# Designing a minibinder for a DUF3299 domain

A loop tyrosine, followed by a phenylalanine and flanked by cysteines, offers a binder both an aromatic surface and a hydrogen-bonding hydroxyl. It belongs to the target, a DUF3299 domain-containing protein from a Saprospiraceae bacterium.

Target: MKRKIRISGFQNWLKFLCIIFFIPFVQINSQSIWPILAGVSYKKVEDKILGYEVDFPVFNSEIKSYEGKRIKVRGFIVPTNGYKSSKEFVLSALPVKSCYFCGGAGPETVIEVQAWEAIPLTTSRVELEGVLRLNNTDLNSLMFKLEEAKLIQVWN

Starting binder: DELEEVKRNIRLNKIHLILSFIFFIIIVKELKKRGEKEAIRKVTAIYLINKKIHMRALRRNYFALYALTRPAKPGAGFSRREPELRKELQ

The binder has 90 residues and three helices, with a long loop between helices 2 and 3. All changes are in the binder, and target residues are identified as such. Every structure and outcome here is a computer prediction, not a measurement.

## Trial 1: H54I, R56H, R81Y, E88Y

Q: How do H54I and R56H in helix 2 fare with R81Y and E88Y in helix 3?

A: The variant greatly underperforms the start in silico and cannot be placed reliably. Tyrosine cannot reproduce Arg81's salt bridge to target Glu112, one plausible cost. The start remains the running best.

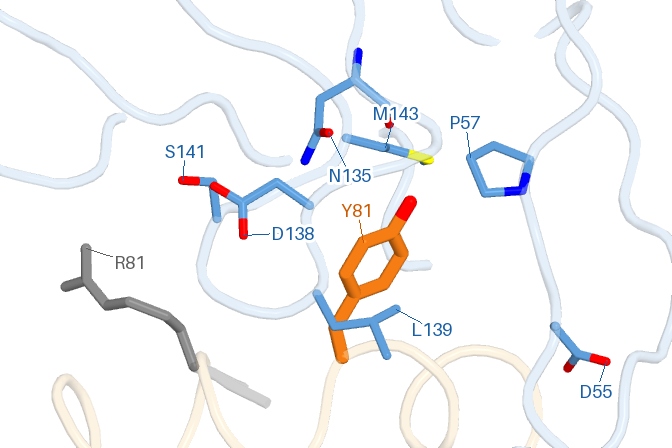
R81Y, overlaid on the earlier pose, with the old side chain gray, the new one orange and target residues including Asp55 and Leu139 blue. These views use one predicted model apiece and draw its polar contacts as dashes; the text goes by what most predictions agree on, which may be fewer bonds.

## Trial 2: E2D, K33H, N61Q, A67I

Q: What follows from E2D and K33H in helix 1, plus N61Q and A67I in helix 2?

A: Predicted binding is severely impaired, and the pose is uncertain. Aspartate may fall short of Glu2's partners, target Ser32 and Arg125. Isoleucine may crowd the spot where Ala67's backbone hydrogen-bonds to target Gly106.

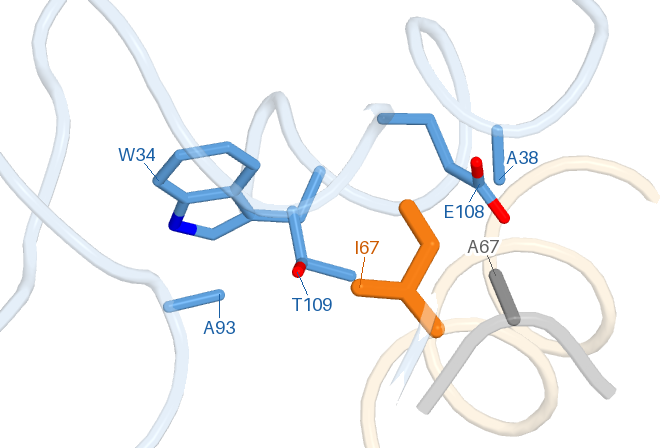
A67I, overlaid on the earlier pose, near target Glu108 and Thr109.

## Trial 3: S20A, H54N, A76D, R81K

Q: What happens when the helical changes S20A, H54N and R81K accompany A76D in the loop?

A: This design outperforms the start in silico and becomes the running best. Asp76 meets target Tyr100 and Pro107, adding a backbone hydrogen bond with the tyrosine that may offset the like charge of nearby target Asp55. Lys81 keeps the salt bridge to target Glu112, and Ala20 stays against target Phe21, while Asn54 lets go of target Phe25 and Ile28. No change can be credited alone.

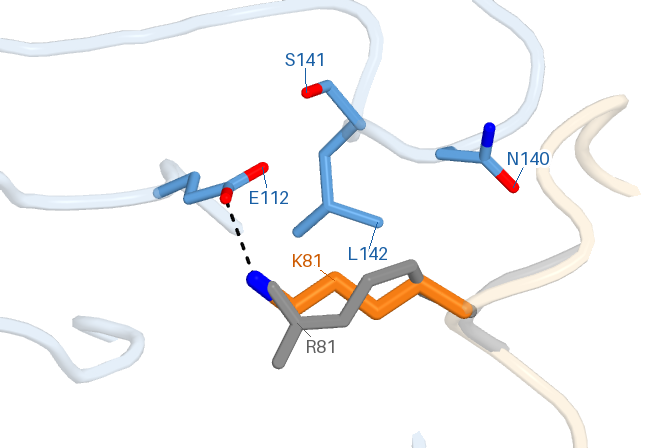
R81K beside target Glu112 and Asn140.

## Trial 4: N50H, A64L, L89F

Q: Do the larger side chains of N50H, A64L and L89F help?

A: They give a far poorer predicted binder, with no dependable placement. Ala64 lies against target Pro35, where leucine may fit badly, while Leu89 contacts target Val78, Pro79 and Phe101. The cause is unresolved.

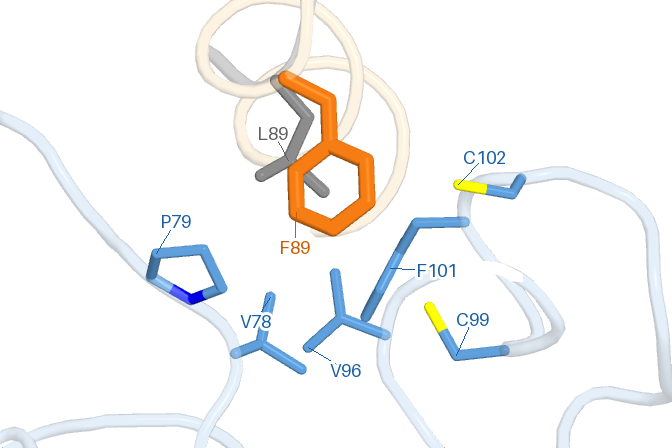
L89F near target Val78 and Phe101.

## Trial 5: E2I, N9Q, R60P, L68F

Q: How do helices 1 and 2 respond to E2I, N9Q, R60P and L68F?

A: The variant underperforms badly in silico, leaving its position unclear. Glu2 can no longer pair with target Arg125, nor Arg60 with target Glu62. Proline may also distort helix 2.

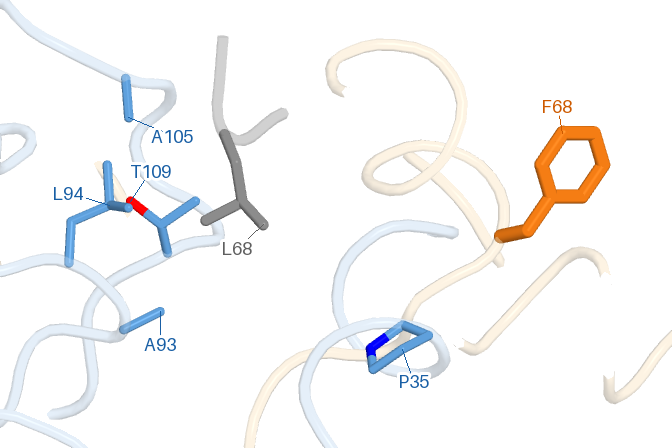
L68F, overlaid on the earlier pose, near target Leu94 and Thr109.

## Trial 6: I46V, N50H, A64L, F78Y

Q: What if N50H and A64L come instead with I46V in helix 2 and F78Y in the loop?

A: Predicted binding is again far poorer, without a trustworthy pose. Suspicion falls on the repeated pair, although an added hydroxyl could also disturb Phe78's fit among target Phe56, Pro57, Leu139 and Met143.

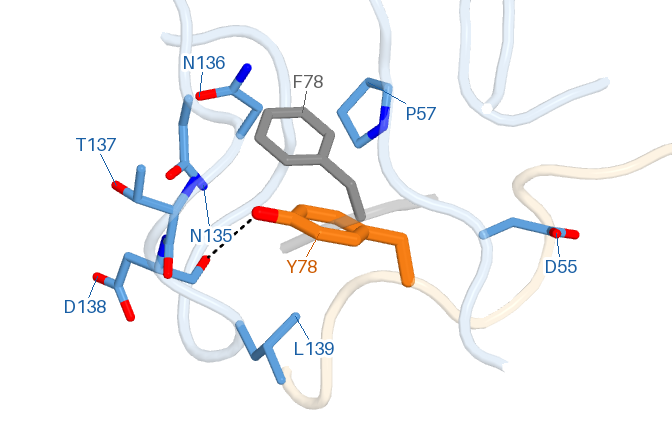
F78Y near target Pro57 and Leu139.

## Trial 7: E2D, E5D, A64T, G77Y

Q: What comes of shortening the acids with E2D and E5D, alongside A64T and G77Y?

A: The set is predicted to impair binding greatly, and no clear arrangement emerges. Shorter acids may struggle to reach target Arg74 and Arg125. Replacing Gly77, which grazes target Tyr100, may also restrict the loop's turn.

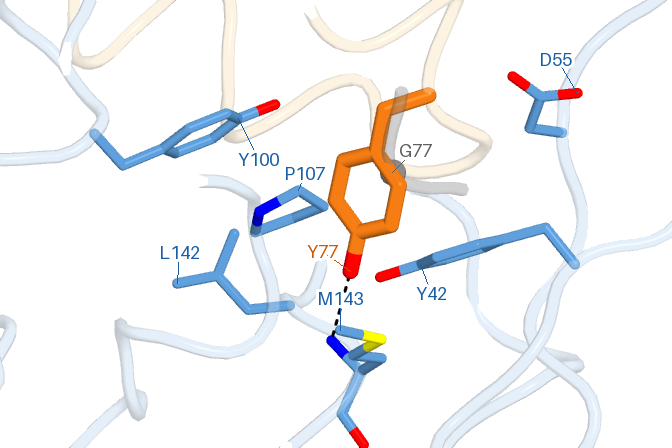
G77Y near target Asp55, Tyr100 and Pro107.

## Trial 8: N13L, I46L, N50S, L68M

Q: How does N13L in helix 1 combine with I46L, N50S and L68M in helix 2?

A: The result is a better predicted binder, and all four changes carry forward. Leu13 sits more fully against target Ile28. Leu46 reaches target Phe21, whose backbone hydrogen-bonds with Ser50. Flexible Met68 keeps target Leu94 and exchanges target Thr109 for Trp34. Better coverage of hydrophobic surface plausibly explains the shared gain.

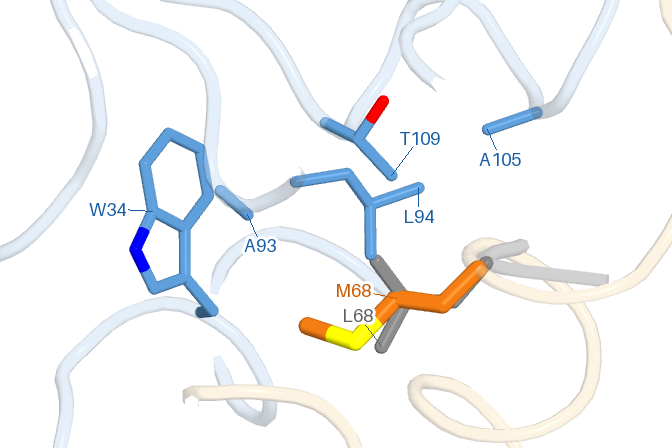
L68M beside target Trp34 and Leu94.

## Trial 9: E2V, L13W, S79E

Q: What do E2V and L13W in helix 1 do together with S79E in the loop?

A: The design falls far below the running best in silico. Val2 still touches target Trp34 but loses the polar links to target Ser32, Arg74 and Arg125. Trp13 contacts target Pro24 instead of Ile28. Glu79 forfeits serine's hydrogen bonds to the target backbone at Leu139 and Ser141, suggesting that a small hydroxyl suits this spot.

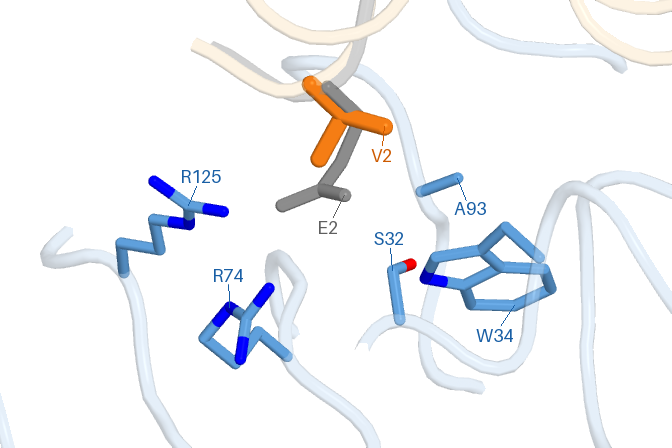
E2V near target Trp34, Arg74 and Arg125.

## Trial 10: F23M, Y47M, L85D

Q: How does one change per helix, F23M, Y47M and L85D, turn out?

A: It underperforms in silico. Asp85 loses leucine's contacts with target Thr80, Val90 and Phe101, a largely nonpolar patch that probably disfavors charge. Met47 leaves target Phe21, while Met23 moves onto target Leu17 and Phe21. The binder's Ser79 also loses its hydrogen bonds.

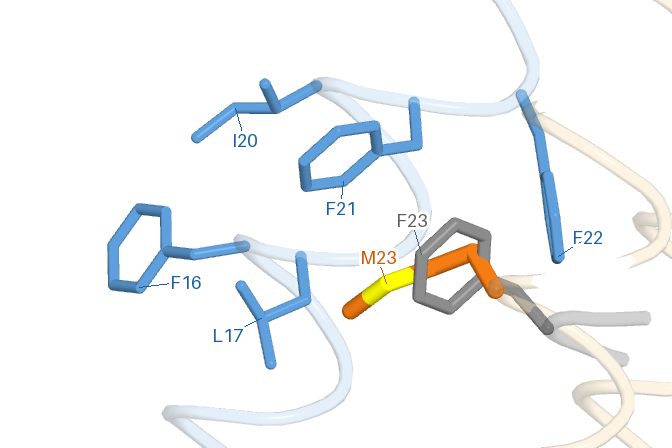
F23M near target Leu17 and Phe21.

## Trial 11: E2N, R70Y, K81L, E82I

Q: What is the effect of removing charges through E2N, R70Y, K81L and E82I?

A: Predicted binding suffers heavily, and the complex is poorly defined. Neutral replacements cannot form the salt bridges from Glu2 to target Arg74 and Arg125, Arg70 to target Glu108, or Lys81 to target Glu112. Nor can isoleucine's side chain replace Glu82's hydrogen bond to target Tyr100.

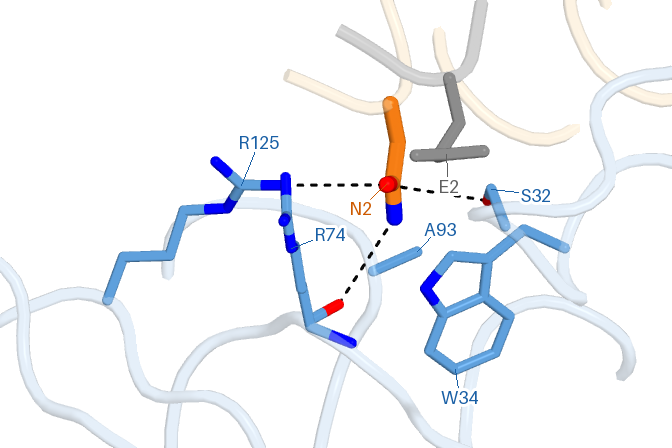
E2N near target Ser32, Arg74 and Arg125.

## Trial 12: I53Y, A57F, N61L, A72I

Q: Does added bulk from I53Y, A57F and N61L in helix 2, with A72I in the loop, pay off?

A: No, this is a much poorer predicted binder, although Phe57 gains target Ile28 and Asn29, and Tyr53 and Leu61 keep their predecessors' partners. Backbone hydrogen bonds vanish between binder position 72 and target Gly103, and between Arg70 and target Ala105. Branched isoleucine may disturb this close pairing of loops.

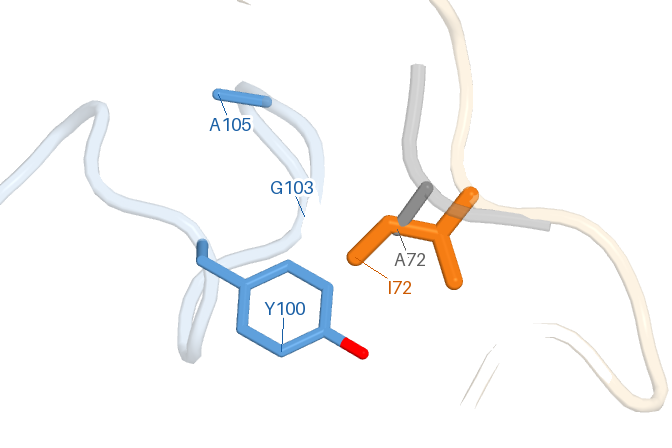
A72I beside target Tyr100, Gly103 and Ala105.

## Trial 13: L13N, D76S, L89F

Q: How does the reversion L13N fare with D76S and L89F?

A: Together they are predicted to impair binding. Asn13 only brushes target Ile28, and Ser76 trades target Tyr100 and Pro107 for a backbone hydrogen bond with target Asp55. These losses may outweigh Phe89's new contacts with target Val96 and Cys102.

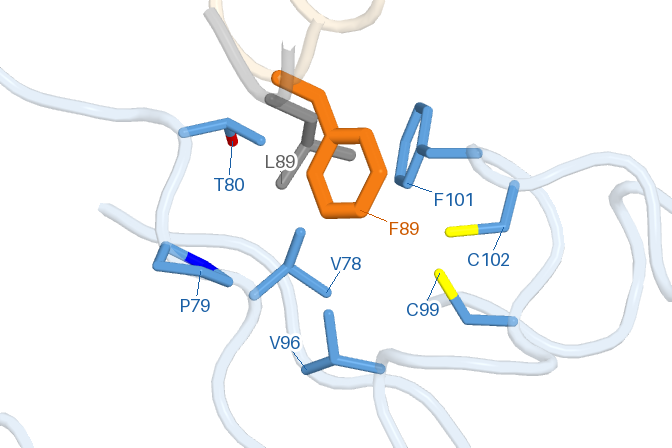
L89F among target Val96, Phe101 and Cys102.

## Trial 14: F78D, R80E, E82Q, L85G

Q: What results from F78D and R80E in the loop, plus E82Q and L85G in helix 3?

A: The variant greatly underperforms in silico. The pose shifts and all four positions disengage. Aspartate is probably ill suited to Phe78's largely hydrophobic pocket, and glycine has no side chain to cover target Val90 and Phe101.

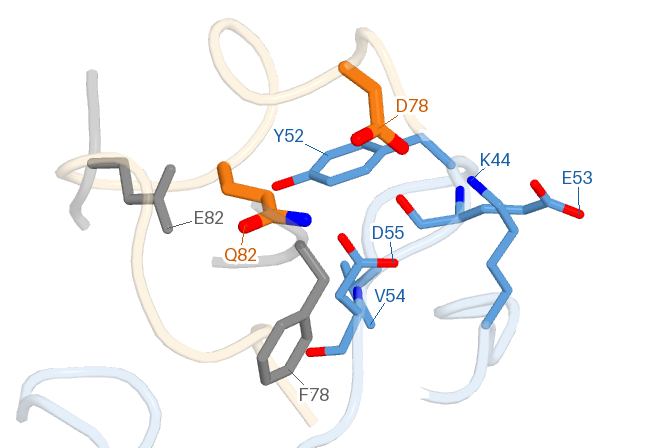
F78D and E82Q, with the old binder overlaid on the new pose, near target Lys44, Tyr52 and Asp55.

## Trial 15: R34Q, A64P, K81R

Q: Where do the helical changes R34Q, A64P and K81R leave the design?

A: It is a far poorer predicted binder, of uncertain orientation. Arg81 already pairs with target Glu112 in the start, and Arg34 only skims target Ile5. That leaves Pro64 as the likeliest cause, since it could kink helix 2 beside target Pro35.

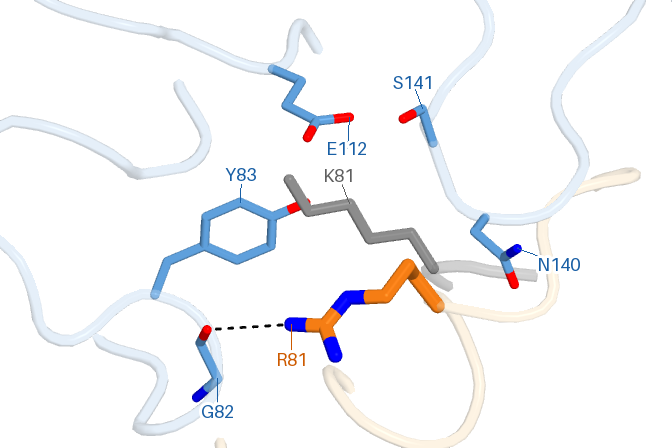
K81R near target Glu112 and Asn140.

## Trial 16: Y62L, F63N, L89F

Q: What happens when L89F accompanies Y62L and F63N in helix 2?

A: The combination is predicted to improve binding and becomes the running best. Phe89 keeps target Val78 and Phe101, gives up target Pro79, and reaches target Val96 and Cys102. Position 62 remains out of steady contact, while Asn63 retains target Ala38 but not Gly39. The larger ring may fill its hydrophobic patch better, but it is never tested alone and also appears in two losing trials.

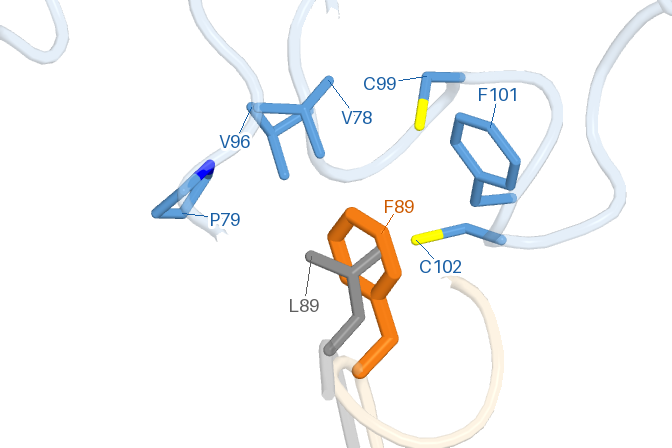
L89F among target Val78, Val96, Phe101 and Cys102.

## Trial 17: L12M, A20Y, A64M, R80V

Q: How do the helical changes L12M, A20Y and A64M perform with R80V in the loop?

A: They underperform the running best in silico. Met64 adds target Trp34 and Ala38, and Tyr20 keeps target Phe21, but Met12 leaves target Phe25. Val80 preserves the backbone hydrogen bond to target Leu139 while losing the salt bridge to target Asp47. Glu2 also loses its links to target Ser32, Trp34 and Arg74. The extra packing apparently fails to compensate.

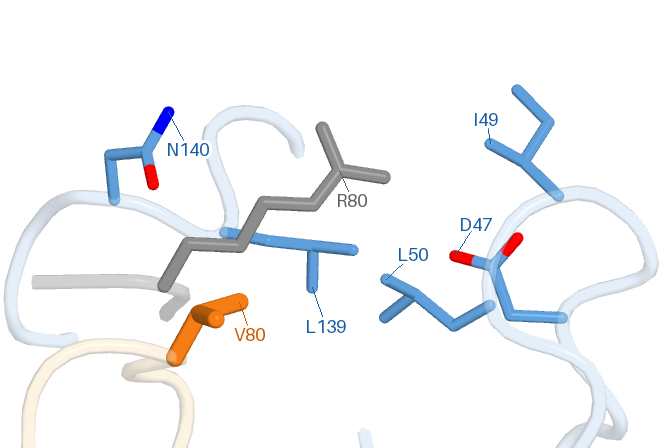
R80V near target Asp47, Ile49 and Leu139.

## The final design

The design from trial 16 is the best overall and a far better predicted binder than the start. It carries N13L, S20A, I46L, N50S, H54N, Y62L, F63N, L68M, A76D, R81K and L89F.

Final binder: DELEEVKRNIRLLKIHLILAFIFFIIIVKELKKRGEKEAIRKVTALYLISKKINMRALRRNLNALYAMTRPAKPGDGFSRKEPELRKEFQ

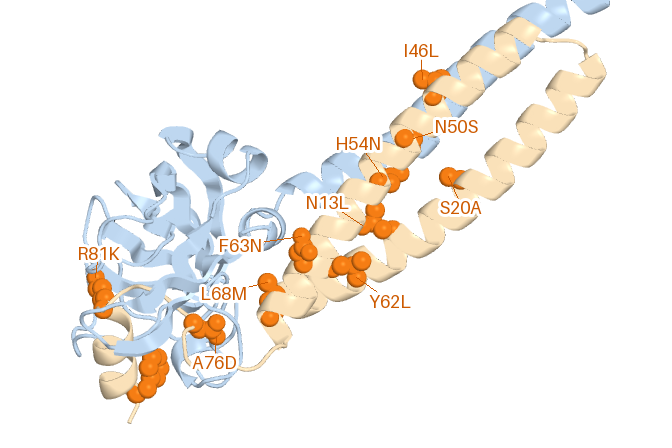
The final complex, with the target pale blue, the binder pale orange and side chains that differ from the start as orange spheres.

## What this target wants

Because the changes come in groups, single-position preferences are inferences. The predictions favor hydrophobic anchors: Phe78 against target Phe56 and Met143, Leu85 and Phe89 around target Phe101, and Met68 beside target Trp34. Around target Tyr100, they favor Asp76 and the hydrogen-bonding Glu82 and Arg86.

They also favor matched charges: glutamates at binder positions 2 and 5 for target Arg74 and Arg125, and basic side chains at 60, 70, 80 and 81 for target Glu62, Glu108, Asp47 and Glu112, respectively. Small residues appear to suit the binder's Ala64, Ala67, Ala72, Gly77 and Ser79 sites.

The predictions disfavor shortening or neutralizing Glu2, putting acids at hydrophobic anchors, placing proline in helix 2, and adding bulk at the expense of the loop's backbone hydrogen bonds.